Designing an antibody Fv against a bacterial cupin type-2 domain-containing protein

A loop proline is the landmark of this site on a bacterial cupin type-2 domain-containing protein, with side chains from both VH and VL of the starting antibody gathered around it. All structures and effects on binding described here come from computational prediction, and none from a laboratory experiment.

Target sequence: MSDAKVVRLEDTEVVPFGPLAHYQPIIGDDEGTTPIRTGIQTSQPGYEAPLHSHPYLEILHILDGTAEAWFEGHEDRKVLLRKGDTIALPPGVPHSFRVVGDEVLRLLGTHVSPRRIVAYRDGGPTDGRGYRVDDSETPGPDRS

Starting Fv: VH: QITLKESGPTLVKPTQTLTLTCTFSGFSNSLSLVNVSWIRQPPGKALEWLASIDFLDWKAYNPSLKSRLTVTKDTSKNQVVLTMTNMDPVDTATYYCARTEKFAFAYWGQGTLVTVSS VL: DIQMTQSPSSLSTSVGDRVTITCRASQDVVNVLAWYQQKPGKAPKLLIYDFDKLGSGVASRFSGSGSGTDFTFTISSLQPEDVATYFCQQSIEFPWTFGQGTKLEIK

Modelled complex:
């Protein structure tokens, strides 16, 4: 029998998303035993996520700061997201977001999947855990 | 046991609108919790994905057919409806509805052949 | 759009033989790839999802392997009931696309 699972953010792994962001996985494991995965992304001013998609629903809830998000081909229709706002991103549609202004962005990401799966438009490979290869080494567009 | 069944006309004239209904049965969960797609197969040819509607009522359409397609969901009747306008003989195909599970089409209807001719 | 190309287009072998069908995607599908079996006049049946996972109730003689853009479907020992057309399919990105199919026959 399992008890409630408590994850304290200070005890989580920190996954670099380039020089301007990092990700801390909360719910989920490498064996895919949970139906969803959650994590906290912290992104500095100037951060822009690489254009990407998931085969599943992704939900982003803004905890701090401000972001704008858009879909591929609709960059003229960006959606502004502030603290307390939630965006639900449909499967199979490439999208991106960036930090707006000079405050740090923090968001809670939810992936409706036991496994982290990310397809980058630029074809950048992912490791066996679904994280972008070389994010810890190279500045530039990043992916959460 | 989950079943899907397509229903609608089997013969349609060019320029007419096709309406197909996918009905779910043997199903304990609400239709509002599932992802449904329409796929077609012209005789002797590959499968072609047409449209999907998910549990949030988000709709996706094959870009080559987007202006002709509408997909809707009626959870009270356990039905998903596909409408395709301006039918042409090249649209003759077997039309399937399917439910997505684990990013694949795990449950399929038996299919319905729709012939478009004058 | 992601183009899926299968090889061979048709194949004729004997009961008990090992069968191999390949599928190539025009771009990385991040292993979100499925294989289907379709018998004449019937709907497709899911065999493999996530490139190498067996669908529910699927016989263990079926398997999938590969990565990135190159995937292989294998029947370890062909049975008479395996005569069908086999399709690969990606669902990483809309529009979801299928391979053209491989028709499998017994000599």
């Amino acid at each position: 029998m399992s008890d409630a699972k408590v994850v304290r953010l200070e005890d989580t792994e920190v996954v670099p998303f380039g020089p301007l962001a990092h990700y801390q996985p909360i719910i989920g494991d490498d064996e895919g035993t949970t139906p969803i995965r959650t994590g906290i992304q912290t992104s500095q001013p100037g951060y822009e996520a690489p254009l990407h998609s998931h085969p599943y629903l992704e939900i982003l809830h803004i905890l701090d700061g401000t972001a704008e998000a858009w879909f591929e081909g609709h960059e003229d229709r960006k959606v502004l997201l502030r603290k307390g706002d939630t965006i639900a991103l449909p499967p199979g549609v490439p999208h991106s977001f960036r930090v707006v202004g000079d405050e740090v962005l923090r968001l809670l990401g939810t992936h409706v999947s036991p496994r982290r799966i990310v397809a980058y438009r630029d074809g950048g490979p992912t490791d066996g855990r679904g994280y972008r290869v070389d994010d810890s080494e190279t500045p530039g567009p990043d992916r959460s | 046991q989950i079943t899907l069944k397509e229903s609608g006309p089997t013969l349609v004239k060019p320029t007419q609108t096709l309406t197909l209904t996918c009905t779910f049965s043997g199903f304990s969960n609400s239709l509002s919790l599932v992802n449904v797609s329409w796929i077609r197969q012209p005789p002797g040819k590959a499968l072609e994905w047409l449209a999907s509607i998910d549990f949030l009522d988000w709709k996706a359409y094959n870009p080559s057919l987007k202006s002709r397609l509408t997909v809707t969901k009626d959870t009270s009747k356990n039905q998903v409806v596909l409408t395709m306008t301006n039918m042409d003989p090249v649209d003759t195909a077997t039309y399937y509805c399917a439910r997505t599970e684990k990013f694949a089409f795990a449950y399929w209807g038996q299919g319905t052949l729709v012939t478009v001719s004058s | 759009d992601i183009q899926m190309t299968q090889s061979p287009s048709s194949l004729s072998t004997s009961v008990g033989d090992r069968v191999t069908i390949t599928c190539r995607a025009s771009q990385d599908v991040v292993n979100v790839l499925a294989w289907y079996q379709q018998k004449p006049g019937k709907a497709p049946k899911l065999l493999i999802y996530d490139f190498d996972k067996l669908g529910s109730g699927v016989a263990s003689r079926f398997s999938g392997s590969g990565s990135g853009t190159d995937f292989t479907f294998t029947i370890s020992s062909l049975q008479p009931e395996d005569v069908a057309t086999y399709f690969c399919q990606q669902s990483i990105e809309f529009p979801w696309t299928f391979g053209q199919g491989t028709k499998l026959e017994i000599k």

Numbering is sequential along each chain and follows no antibody scheme. The proline is target P55, contacted by VH F103, VL V32 and VL I92. CDR-H2 covers a neighboring patch formed by target L57 and A88 through P91, while VL D50 and E93 form salt bridges with target R115 and R121, respectively. Each trial modifies the best design so far, called the parent, and is compared with it.

Trial 1. The changes are VH W58V and VL Q27E. The tryptophan in CDR-H2 lies across target L57, A88, L89, P90 and P91, and the glutamine in CDR-L1 just grazes target R121. The variant scores about level with the parent, which is kept. V58 reaches only target P90, but E27 forms a salt bridge with R121 and VH F103 picks up target S113. The new charge pair may offset the lost hydrophobic cover, although the two effects cannot be separated here.

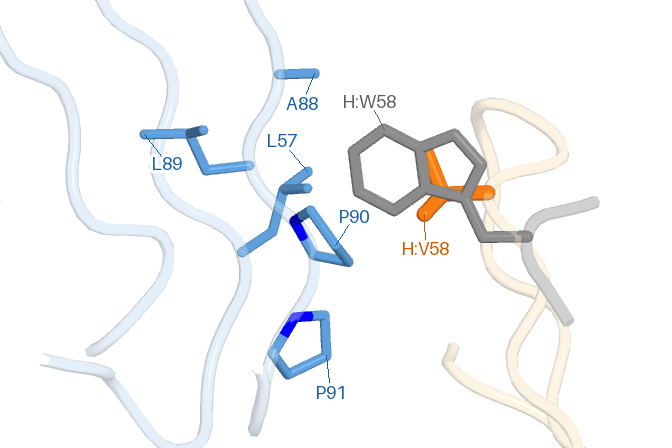
VH W58V beside target L57, A88, L89, P90 and P91, with the old side chain in gray, the new one in orange and target residues in blue. These views use one predicted model apiece and draw its polar contacts as dashes; the text goes by what most predictions agree on, which may be fewer bonds.

Trial 2. VH D54N and F103D are combined with VL N31D. F103 in CDR-H3 rests against target P55, Y56 and I117, whereas D54 and N31 only skim target P91 and R115, respectively. The predicted effect is strongly negative, and the parent stays. No reliable binding pose emerges, so there are no new contacts to read. F103D is the likeliest culprit, since burying a carboxylate against a largely nonpolar surface is costly, but the other changes may contribute.

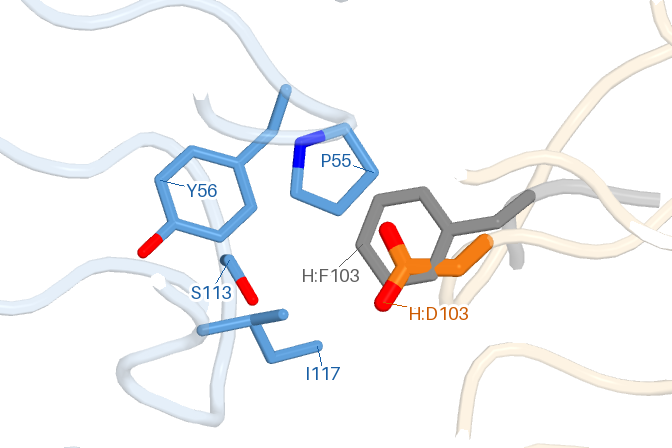
VH F103D with target P55, Y56, S113 and I117.

Trial 3. VL receives N31G, S91Y and I92N. In CDR-L3, I92 sits against target P55 and A119, and S91 is just within reach of P55. N31 lightly brushes target R115. This variant comes out far behind in the prediction and is dropped. Its placement on the target is uncertain. Plausibly, asparagine is too polar for the surface that I92 covers, or tyrosine is too bulky so near the proline.

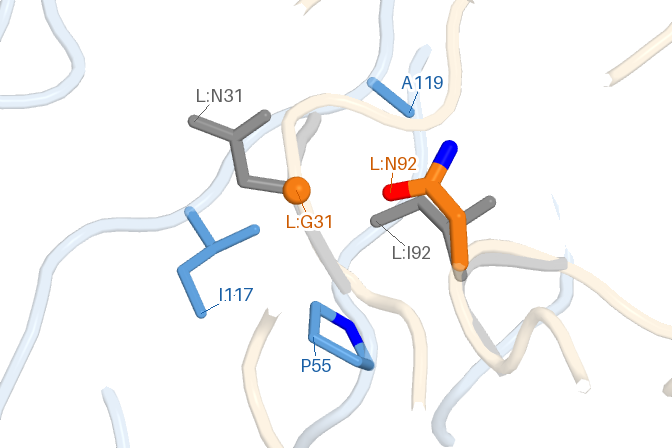
VL I92N and N31G, superimposed on the parent's pose, with target P55, I117 and A119.

Trial 4. The only change is VH A60F, at a CDR-H2 alanine with no consistent target contact. The variant is favored by the calculation and becomes the parent. F60 now meets target P90 and P91. Aromatic rings stack well against prolines, so the gain probably comes from extending the hydrophobic contact beside VH W58 across a distance that alanine cannot span.

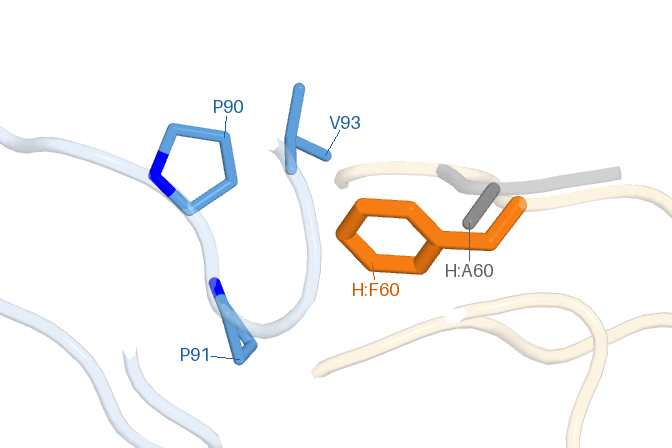
VH A60F with target P90, P91 and V93.

Trial 5. VL V32E and D50Y go in together. In this parent, V32 of CDR-L1 contacts target I117, and D50 of CDR-L2 pairs with target R115. The design scores far below the parent, and neither change is kept. The prediction settles on no dependable pose. Either change could be responsible: glutamate brings a charge up to an isoleucine, and tyrosine removes the charge that complements the arginine.

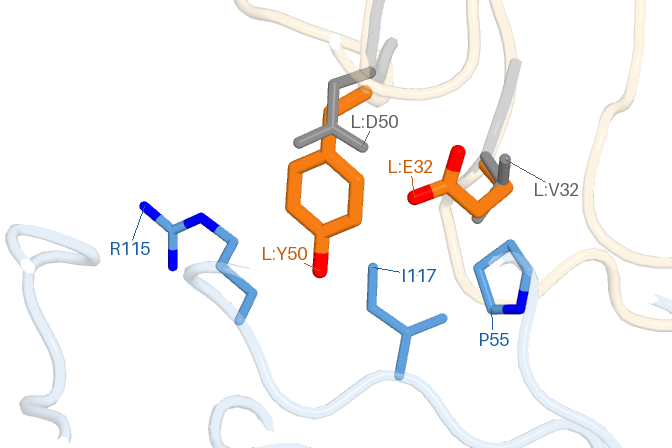
VL V32E and D50Y with target P55, R115 and I117.

Trial 6. Here the changes are VL V32S, S91R and I92F. V32 leans on target I117, S91 grazes target P55, and I92 covers both P55 and target A119. The calculation strongly disfavors the combination, so the parent stands. Without a trustworthy pose, the explanation rests on chemistry alone. Serine gives up nonpolar surface, while arginine and phenylalanine may crowd the space around P55.

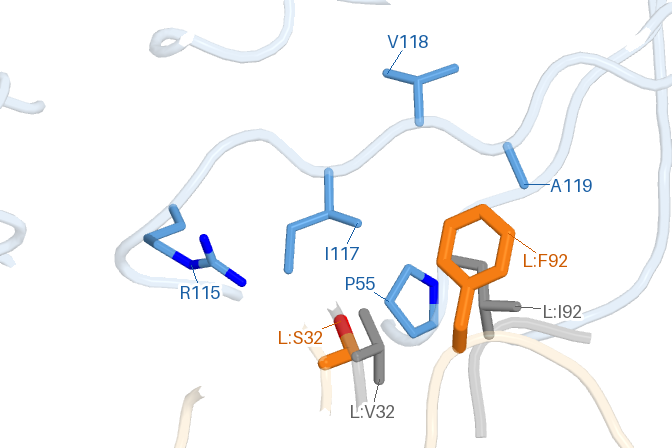
VL I92F and V32S with target P55, R115, I117, V118 and A119.

Trial 7. VH F103Q is paired with VL I92M. Both old residues touch target P55, with F103 also reaching target Y56 and I117, and I92 reaching target A119. The variant is expected to be a stronger binder, and both changes carry forward. M92 keeps the isoleucine's contacts and adds I117. Q103 retains only P55, and VL E93 loses its salt bridge with target R121. A reasonable reading is that flexible, nonpolar methionine fits this surface well enough to outweigh those losses, though this trial does not isolate it.

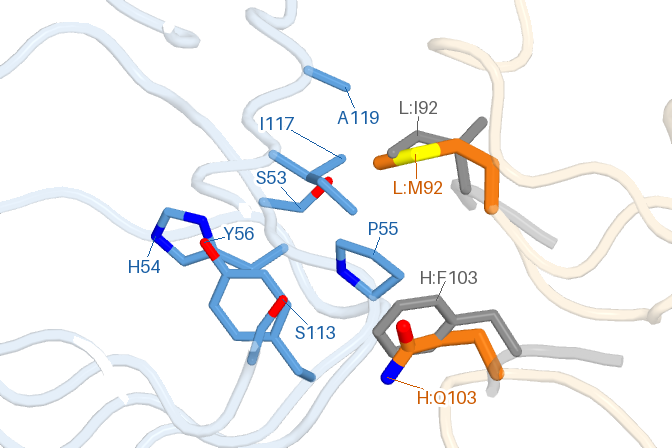
VL I92M and VH F103Q near target H54, P55, Y56, I117 and A119.

Trial 8. VL N31D accompanies the reversion VL M92I. In the parent, N31 makes a backbone hydrogen bond to target R115, and M92 spans target P55, I117 and A119. The predicted effect is negative, so neither is adopted. I92 falls short of I117, and D31 has only a glancing contact with R115. This fits a preference for methionine's longer reach, but the missing hydrogen bond could also matter.

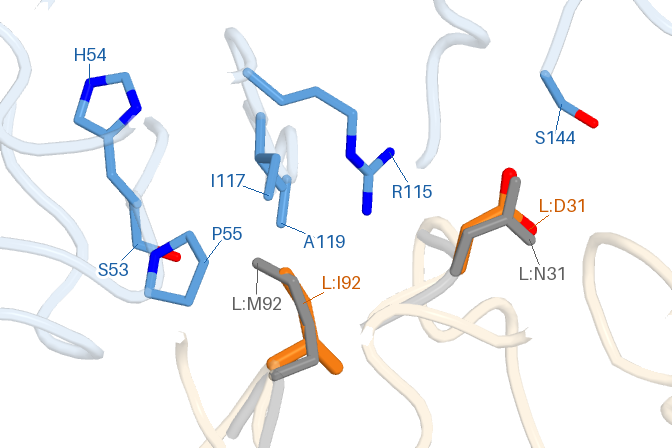
VL M92I and N31D near target H54, P55, R115, I117 and A119.

Trial 9. VH K102D and Q103F are tried with VL F94T. K102 in CDR-H3 has no stable target contact, Q103 touches target P55, and F94 in CDR-L3 lies against target G92. The set comes out ahead in the prediction and becomes the parent. F103 recovers target Y56 and I117. T94 stays against G92 and hydrogen bonds to its backbone through both main chain and side chain. VL M92 adds target H54, and VL E93 meets target P94, though it also approaches the like-charged target E72. VL V30 loses a backbone hydrogen bond to target R115. The restored aromatic contact and threonine's fit to an accessible glycine backbone are plausible contributors, but no single change can take the credit.

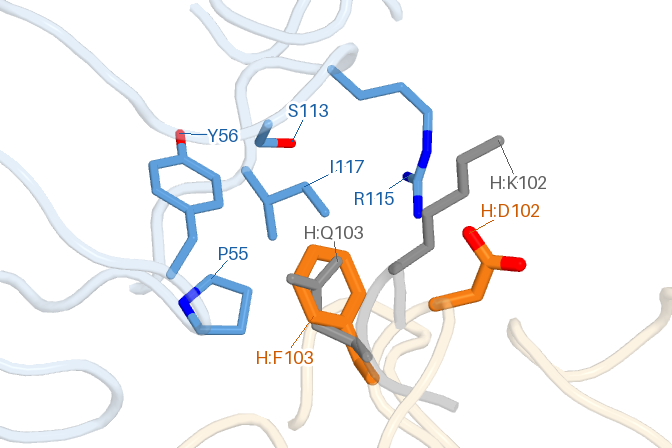
VH Q103F and K102D with target P55, Y56, S113, R115 and I117.

Trial 10. VH L33I, in CDR-H1, is combined with VL N31D. Neither old residue consistently touches the target in this parent. The variant scores above the parent and replaces it. Neither new residue makes a lasting contact either, so contacts do not explain the gain. D31 is evidently acceptable in this background, which is a reason not to blame it too readily for trials 2 and 8.

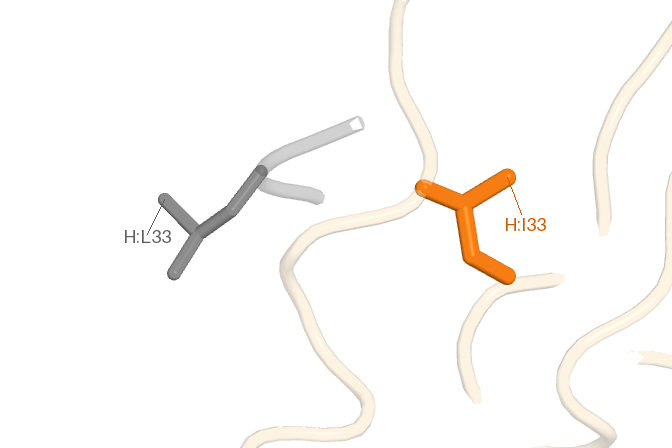
VH L33I with the two binders superimposed and no target residue near enough to show.

Trial 11. VH F105L alters a CDR-H3 residue that has no persistent contact with the target. The result is expected to be a much weaker binder, and F105 is retained. L105 does not engage the target either. VL E93 no longer sits close to target E72, which should if anything help, so the contacts leave the result unexplained. The phenylalanine may support the loop or the pairing of VH with VL.

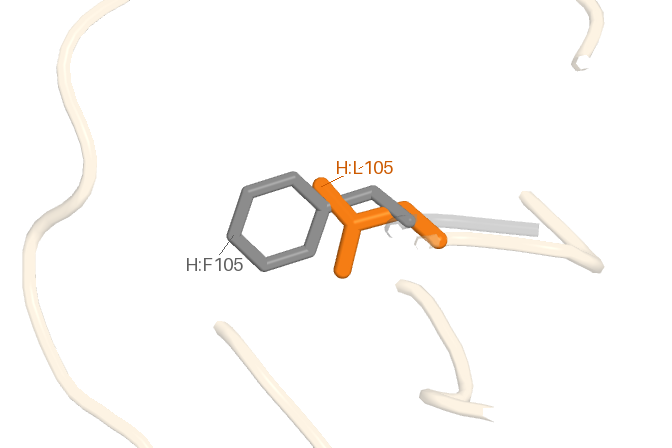
VH F105L, with no target residue within drawing range.

Trial 12. VH F55W enlarges a CDR-H2 ring that rests on target L57 and P91. It is disfavored by the calculation, and the parent is unchanged. W55 keeps L57 but loses P91. The larger indole apparently cannot settle against both as the phenyl ring does.

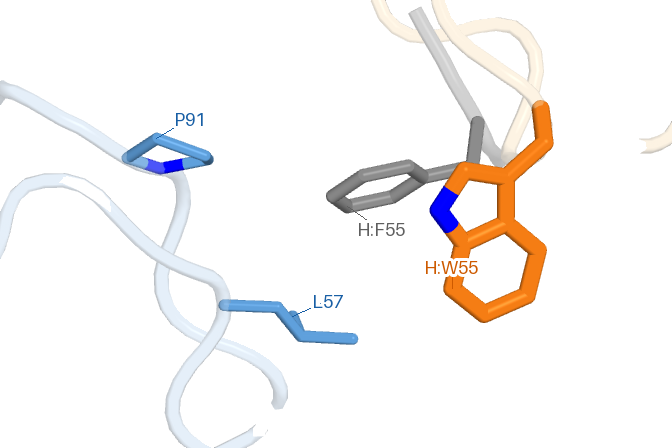
VH F55W with target L57 and P91.

Trial 13. VH E101R reverses the charge of a CDR-H3 residue with no regular target partner. The predicted effect is strongly negative, so E101 stays. R101 finds no partner either. Elsewhere, VH L56 gains target L57, while VL E93 and T94 lose their close packing with target P94 and G92, respectively. These shifts suggest an indirect effect, perhaps a disturbance of CDR-H3 that changes how the Fv sits.

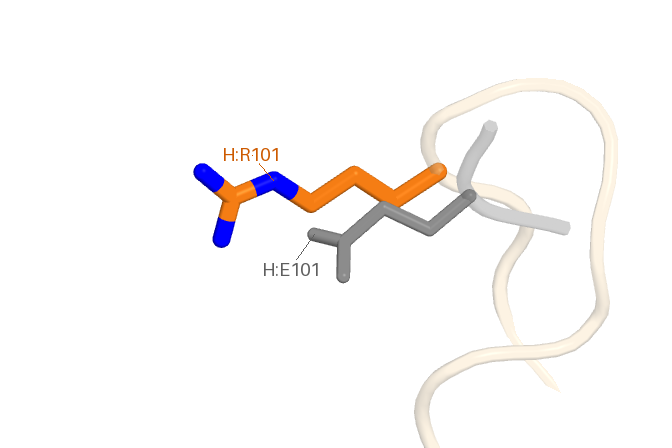
VH E101R, with no target residue close enough to appear.

Trial 14. VH W58Y swaps one aromatic for another where the tryptophan covers target L57 and A88 through P91. The variant falls far behind in the prediction and is discarded. Y58 holds only L57 and P90. VL Q27 also loses a hydrogen bond to target R121, and VL E93 is no longer near target E72. The breadth of the indole appears to matter. Valine also loses cover in trial 1 yet scores level, possibly because of the accompanying salt bridge or the different parent.

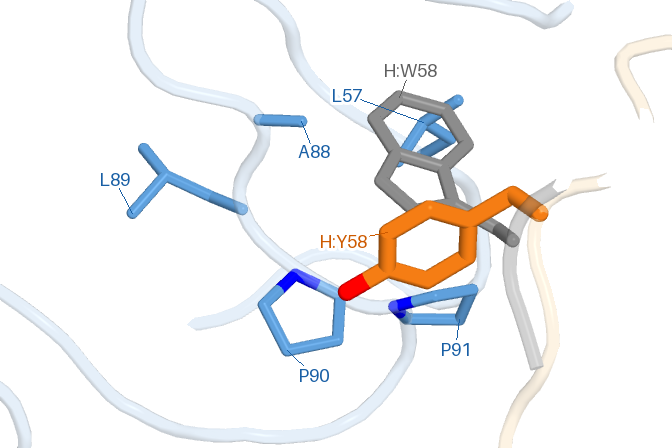
VH W58Y with the two binders superimposed, beside target L57, A88, L89, P90 and P91.

The best design overall comes from trial 10. It carries VH L33I, A60F and K102D with VL N31D, I92M and F94T. It scores far above the starting Fv, and its interface is predicted with confidence.

Final Fv: VH: QITLKESGPTLVKPTQTLTLTCTFSGFSNSLSIVNVSWIRQPPGKALEWLASIDFLDWKFYNPSLKSRLTVTKDTSKNQVVLTMTNMDPVDTATYYCARTEDFAFAYWGQGTLVTVSS VL: DIQMTQSPSSLSTSVGDRVTITCRASQDVVDVLAWYQQKPGKAPKLLIYDFDKLGSGVASRFSGSGSGTDFTFTISSLQPEDVATYFCQQSMETPWTFGQGTKLEIK

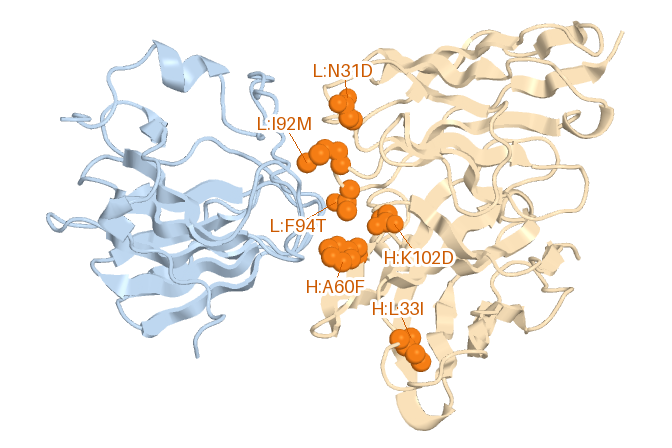
The whole final complex, with the target in pale blue, the binder in pale orange and side chains that differ from the start as orange spheres.

For this target, the predictions favor well-fitted nonpolar cover on two patches. Target L57 and A88 through V93 suit the aromatics of VH F55, W58 and F60. The surface around target P55, I117 and A119 suits an aromatic at VH 103, a flexible methionine at VL 92 and small hydrophobes at VL 30 and 32. Polar contacts complete the interface: VL D50 pairs with target R115, VL Q27 and E93 engage target R121, and VL T94 bonds to the backbone of target G92.

The predictions argue against a larger ring at VH 55 or tyrosine at VH 58. On the less direct evidence of combined changes, they also disfavor acids at VH 103 or VL 32, bulky residues at VL 91 and loss of the acid at VL 50. They favor keeping VH E101 and F105 as well, even though neither has a consistent contact with the target.